Target, a polymerase nucleotidyl transferase domain-containing protein from Geosporobacter ferrireducens: MRNFKREIENLKEGIARRFHPKAIVVFGSCAAGTATEKSDIDLCVIIETDNKRKLNGVMSEYIYAEDGLDFDQPVDLLIYTPEEWDKHVKTPGSFANLIEKKGEMIYG

Starting binder, a 66-residue minibinder: NKKIQKLIKKIKRLILLIKKLRKRLAASPPKPPDNDDDDIRDQITDLYKILEKFINELFFFLKQNA

Folding the sequences together gives this model.
């Protein structure tokens, strides 16, 4: 079993400093305490933007290109604007609902 | 060469993420309404662009170190 605390802290600090999001939430196996060496890191970033499609690309490139973040795992990134989050957070079957129930807020 | 090793690591973890997203795209309905097939396809497209950049960079460094 792995917890990836150091890797997640580095990702949180890097994303927060560069992009200034409203919140960052870890979900999936890392949040559930069931992560293994083969697990990816699942991150949800809630951030105000007028172009989420472009922001997803820029943030993904930052995460994967930045040498100082020091992680070996795939990072699965979901980006919501606050409006999109509020729209879906109460909807059973959505990712936002699952993340609200099972995720761990690490920034915000 | 540490620079080449780091680049290989970046390529490997991108390939693993793309593989995960392709499985998600192939999964049978119903799918979460806030990450539909078009969203997943867009994510994969972005990651392939990043992967192409890293592969090109790898070939550049391999040519210089030959």
């Amino acid at each position: 079993m792995r917890n990836f605390k150091r890797e997640i802290e580095n990702l949180k600090e890097g994303i927060a400093r560069r992009f200034h999001p409203k919140a960052i939430v870890v979900f999936g196996s890392c949040a559930a305490g069931t992560a293994t060496e083969k697990s990816d890191i699942d991150l949800c970033v809630i951030i105000e933007t007028d172009n989420k499609r472009k922001l997803n690309g820029v943030m993904s490139e930052y995460i994967y290109a930045e040498d100082g973040l020091d992680f070996d795992q795939p990072v699965d990134l979901l980006i919501y604007t606050p409006e999109e989050w509020d729209k879906h957070v109460k909807t059973p079957g959505s990712f936002a609902n699952l993340i609200e129930k099972k995720g761990e807020m690490i920034y915000g | 060469n540490k620079k080449i090793q780091k680049l290989i690591k970046k390529i490997k973890r991108l390939i693993l993420l793309i593989k995960k997203l392709r499985k998600r795209l192939a999964a049978s309905p119903p799918k979460p309404p806030d990450n539909d097939d078009d969203d997943i396809r867009d994510q994969i497209t972005d990651l392939y662009k990043i992967l192409e950049k890293f592969i090109n960079e790898l070939f550049f460094f391999l040519k210089q170190n030959a």

The binder has two helices joined by a loop. Its first helix lies along target residues Y64 to D76, its loop reaches target Y80, H88 and S94 to A96, and its second helix faces the target helix running from R53 to Y64. All structures and outcomes here are model predictions, not experimental results. Each step edits the running best, and residues are the binder's unless marked as the target's.

The first step is P33N+D34T, in the loop. Put simply, it is predicted to make the binder stick much less tightly. P33 rested on target S94, while D34 hydrogen-bonded to target Y80 and the backbone of target F95 and A96. The variant has no reliable pose, perhaps because threonine cannot replace a carboxylate that accepts several hydrogen bonds.

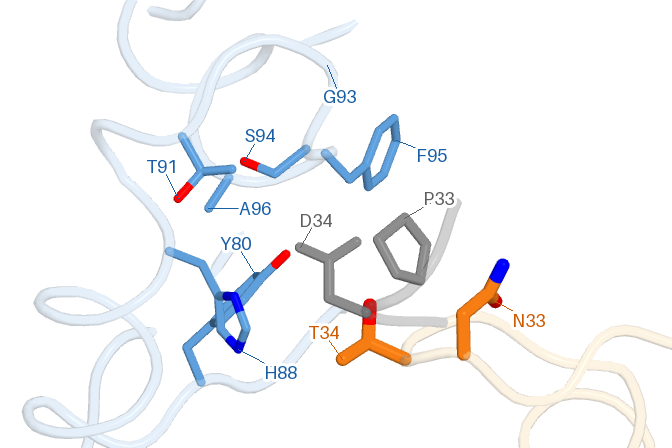
P33N+D34T near target Y80, S94 and F95, with old side chains gray, new ones orange and target residues blue. Only one of the repeated predictions is pictured each time, with dashes for its possible hydrogen bonds; the text goes by what most predictions agree on, which may be fewer bonds.

Next comes K9M+F54Y, one edit in each helix. Predicted verdict: a greatly impaired binder. Uncharged M9 gives up the salt bridge to target D72, and Y54 only grazes target Y64 and A65, where phenylalanine sat snugly.

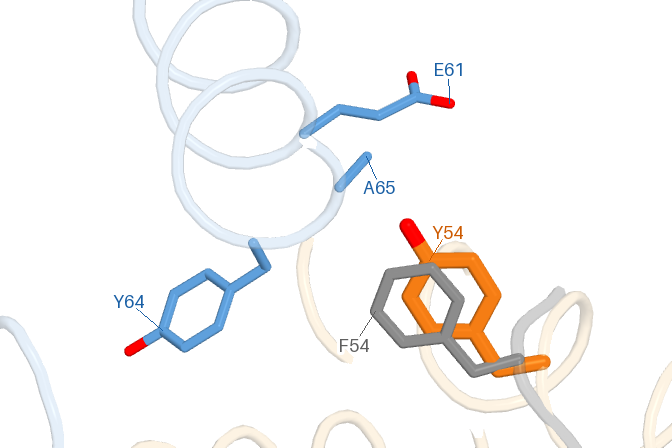
F54Y beside target E61, Y64 and A65.

After K9M+K10L+L47A+F54D, the modelled binder holds on far more loosely than the running best. No dependable pose emerges. The edits remove the lysines paired with target D72 and D67 and put a charge where a ring met target Y64, either of which could be costly.

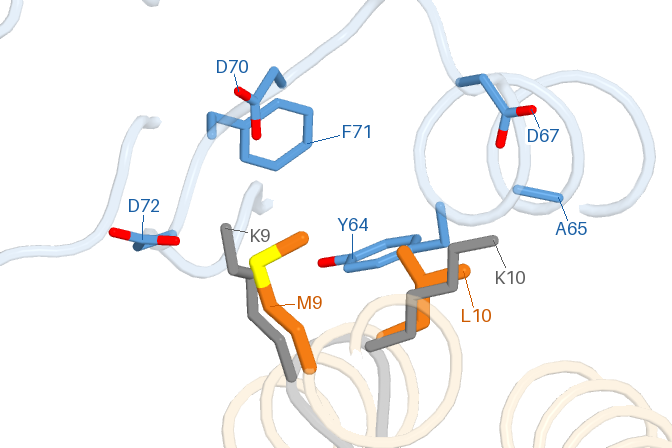
K9M and K10L near target D67 and D72.

The predicted effect of K12R+R13L, in the first helix, is favorable. Position 12 makes no lasting contact either way. R13 hydrogen-bonded to the backbone of target Y64 and F71; L13 instead lies against target F71, D72, Q73 and P74, while K10 takes over the bond to target Y64. Nonpolar packing along this target loop probably explains the gain. Both edits are carried forward.

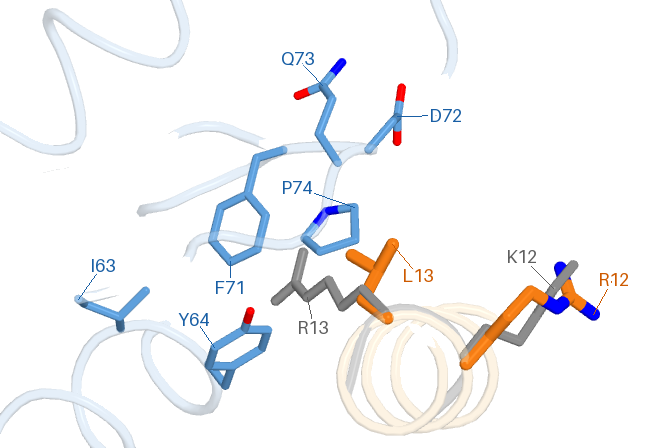
K12R+R13L with target Y64, F71 and P74.

L14E+F54Y is expected to make the binder stick much less tightly. L14 and F54 both leaned on target Y64, one from each helix, and the model now finds no convincing pose. A carboxylate and a hydroxyl may be poor additions around that ring.

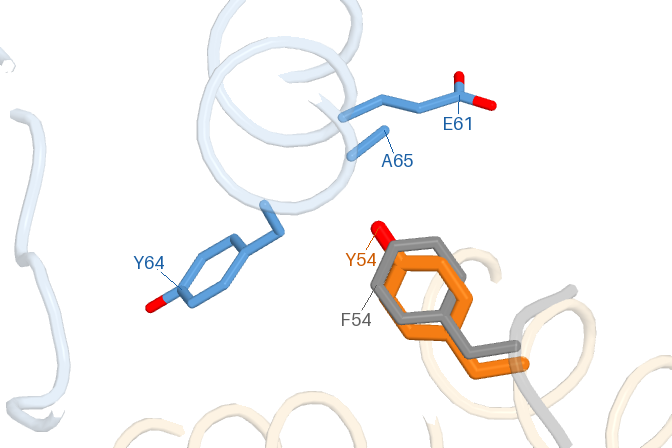
F54Y next to target Y64 and A65.

For K9H+K10Y+L14W+P32A, the computed verdict is a severely impaired binder. The pose is again uncertain, so the cause is too. Previously, K9 paired with target D70 and D72, K10 and L14 touched target Y64, and P32 rested on target S94 and F95.

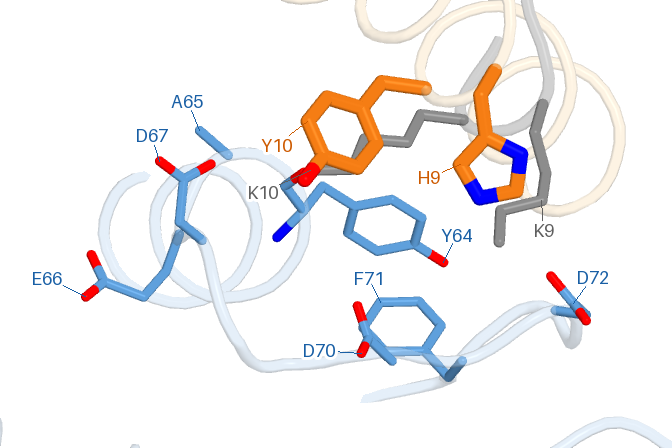
K9H and K10Y near target Y64, D70 and D72.

With L13F+R24K, the predicted hold is far looser than the running best's. F13 keeps leucine's contacts and adds target Y64, while K24 loses arginine's salt bridge to target D76. Either the bulkier ring or the missing charge pair could be responsible.

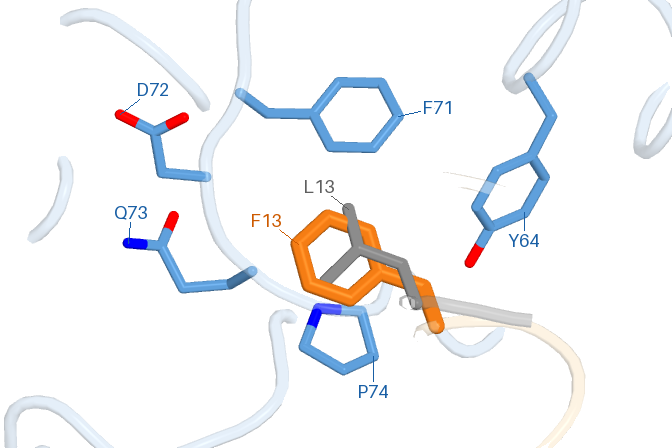
L13F against target Y64, F71 and P74.

The modelled effect of K9H+P33Y+D34T+I50V is strongly detrimental. H9 trades salt bridges for hydrogen bonds to target F71 and D72, and the smaller V50 loses target S60. Y33 reaches target F95, but T34 makes none of aspartate's hydrogen bonds, and P32 and N35 lose their contacts, suggesting that the loop has come loose.

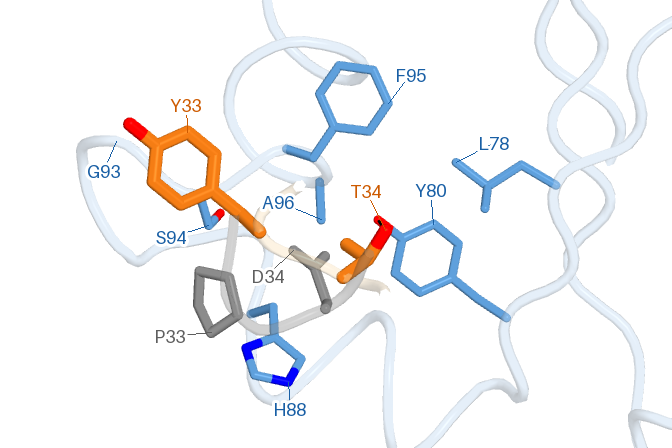
P33Y and D34T near target Y80, H88 and F95.

Put simply, L14F+P33D+D46E+I50L makes the binder stick much less tightly in the prediction. F14 still meets target Y64, but D33 touches nothing steadily. In the second helix, E46 loses the salt bridge to target R53, and L50 shifts from target S60 toward target G57. Even conservative swaps may disturb the fit between helices.

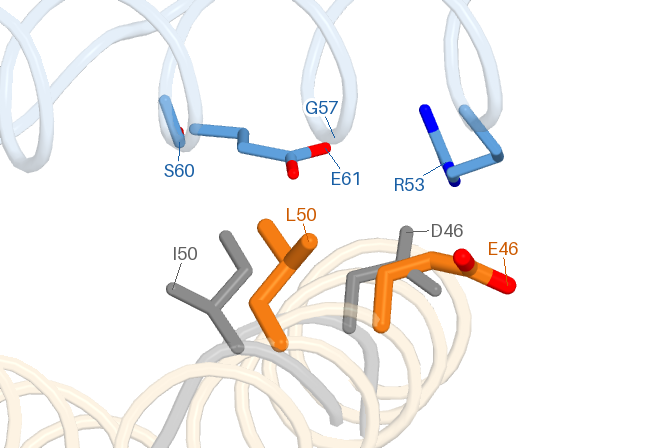
D46E and I50L facing target R53, G57, S60 and E61.

The predicted verdict on L16Y+K20Y+R24L+D34E is a much weaker binder. E34 preserves aspartate's hydrogen bonds, but Y16 only brushes target P74, and Y20 and L24 forfeit the salt bridges to target D40, D42 and D76. Leaving that acidic patch unpaired is a plausible cause.

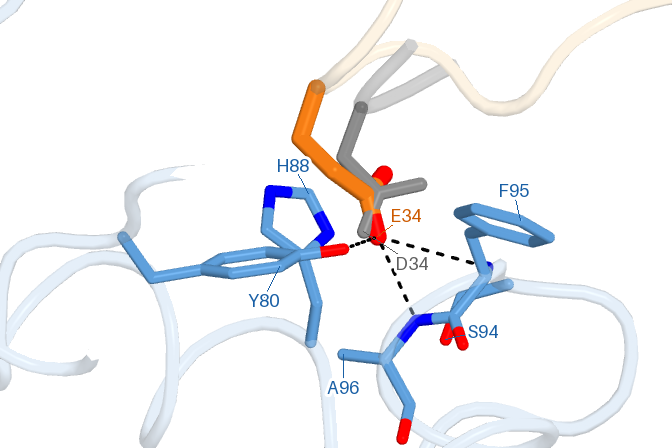
D34E with target Y80, F95 and A96.

After K6N+L13I+L14W+R24K, all in the first helix, the binder is expected to hold on far more loosely. K6 had bonded to the backbone of target D67, and R24 had paired with target D76. Branched isoleucine and large tryptophan may fit badly where the leucines sat, but without a trustworthy pose this is conjecture.

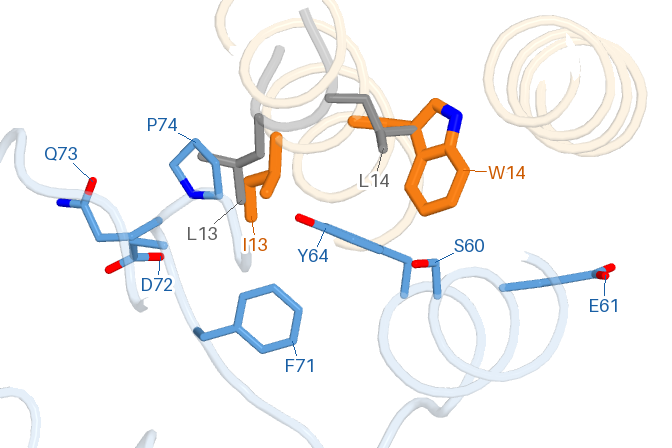
L13I and L14W near target Y64, F71 and P74.

The computed effect of K3R+K19E is about neutral. Neither first-helix position touches the target consistently before or after, which may be why even a charge reversal is tolerated. The running best stays unchanged.

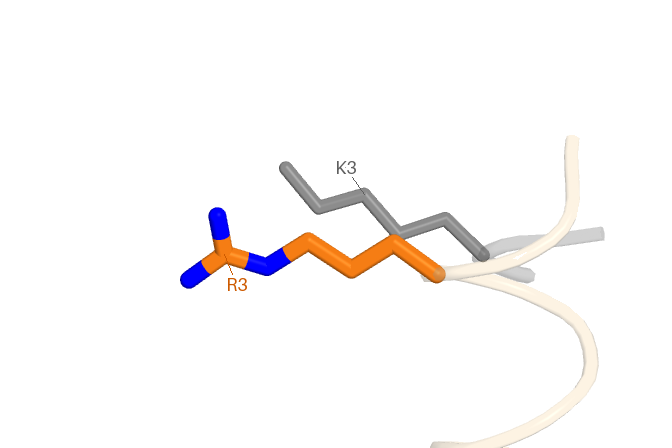
K3R, with no target residue close enough to draw.

L13N+L16M is predicted to make the binder stick much less tightly. Polar N13 keeps only target Q73 from leucine's contacts, and M16 scarcely reaches target P74. The leucines appear to supply a nonpolar cover that this proline favors.

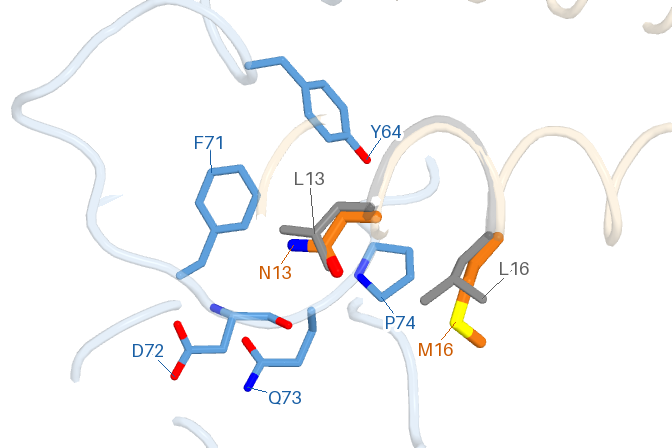
L13N+L16M beside target Q73 and P74.

For K3R+D36R+D42Y+E57K, the predicted verdict is an improved binder. Positions 3 and 57 stay clear of the target. In the loop, position 36 had no regular partner, but arginine lies across target L78, Y80 and F95 and bonds to the backbone of target I79, despite the like charge of target K52 nearby. Y42 gives up a salt bridge but still rests on target R53, and D39 now pairs with target K52 and R53. The added contacts may outweigh the losses, and all four edits are carried forward.

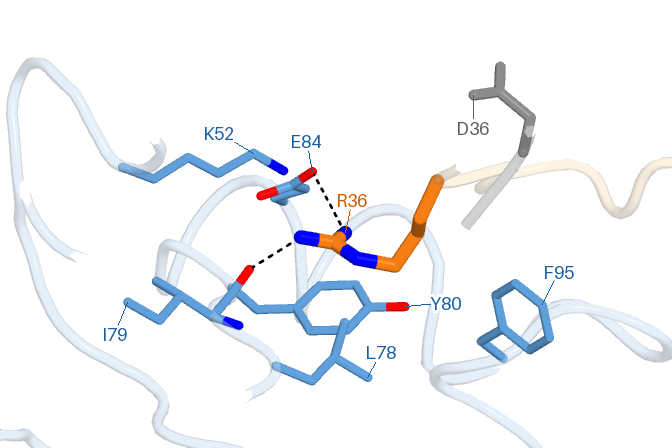
D36R near target K52, L78, Y80 and F95.

With K9Q+D34W+I50L+K53R, the modelled hold is far looser than the running best's. L50 and R53 keep their predecessors' partners on the target helix. Q9, however, loses its bridges to target D70 and D72, and W34 has no stable contact at all, making these the likelier causes.

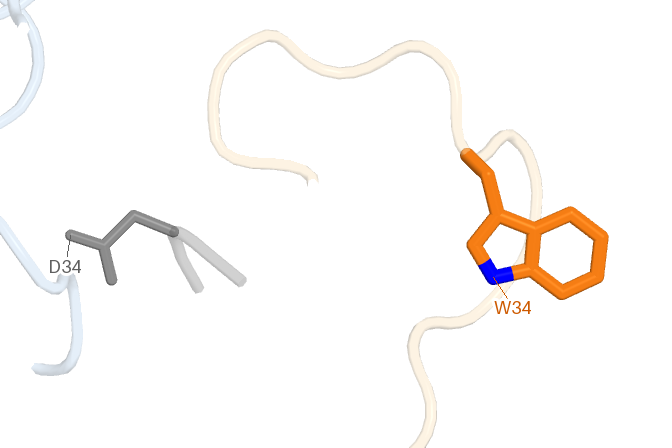
D34W, with the old binder laid onto the new pose and no target residue close enough to draw.

The predicted effect of K6R+R24K+Q43R+D46N is favorable. R6 only skims target E66. K24 lets go of target D76, but R43, in the second helix, turns glutamine's hydrogen bond to that residue into a salt bridge and rests on target L78. This handover may explain why R24K is tolerable here. N46 still touches target G57 and adds hydrogen bonds to target N56 and the backbone of target R53, while R36 loses target L78 and F95. All four edits are carried forward.

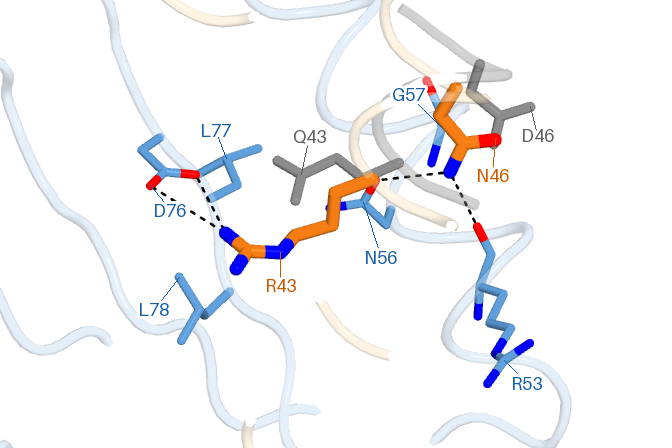
Q43R and D46N with target R53, N56, D76 and L78.

The best design overall combines K3R, K6R, K12R, R13L, R24K, D36R, D42Y, Q43R, D46N and E57K. It has a confidently modelled interface and is predicted to bind far better than the start: NKRIQRLIKKIRLLILLIKKLRKKLAASPPKPPDNRDDDIRYRITNLYKILEKFINKLFFFLKQNA

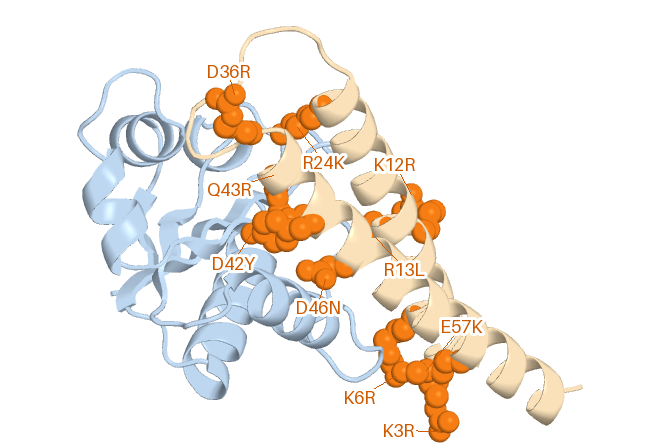
The final complex, target pale blue and binder pale orange, with side chains that differ from the start as orange spheres.

Since edits always come in groups, each position's role remains an inference. The predictions favor a nonpolar core: leucines at 13, 16 and 17 around target P74, L14 and F54 on target Y64, and I50 against target S60 and E61. In the loop they favor P32 and P33 on target S94, with aspartate at 34 bonding to target Y80 and the backbone of target F95 and A96.

Around that core, they favor positive side chains facing the target's acids: K9 for target D70 and D72, K20 for target D40, R43 for target D76 and K53 for target E61, with R3 reaching target E66 in the final model. Y42 and N46 suit target R53 and N56. The changes to avoid, judging by the predicted losses, are bulkier or more polar side chains in place of the core leucines or F54, replacing D34, and removing a salt bridge with nothing to make up for it.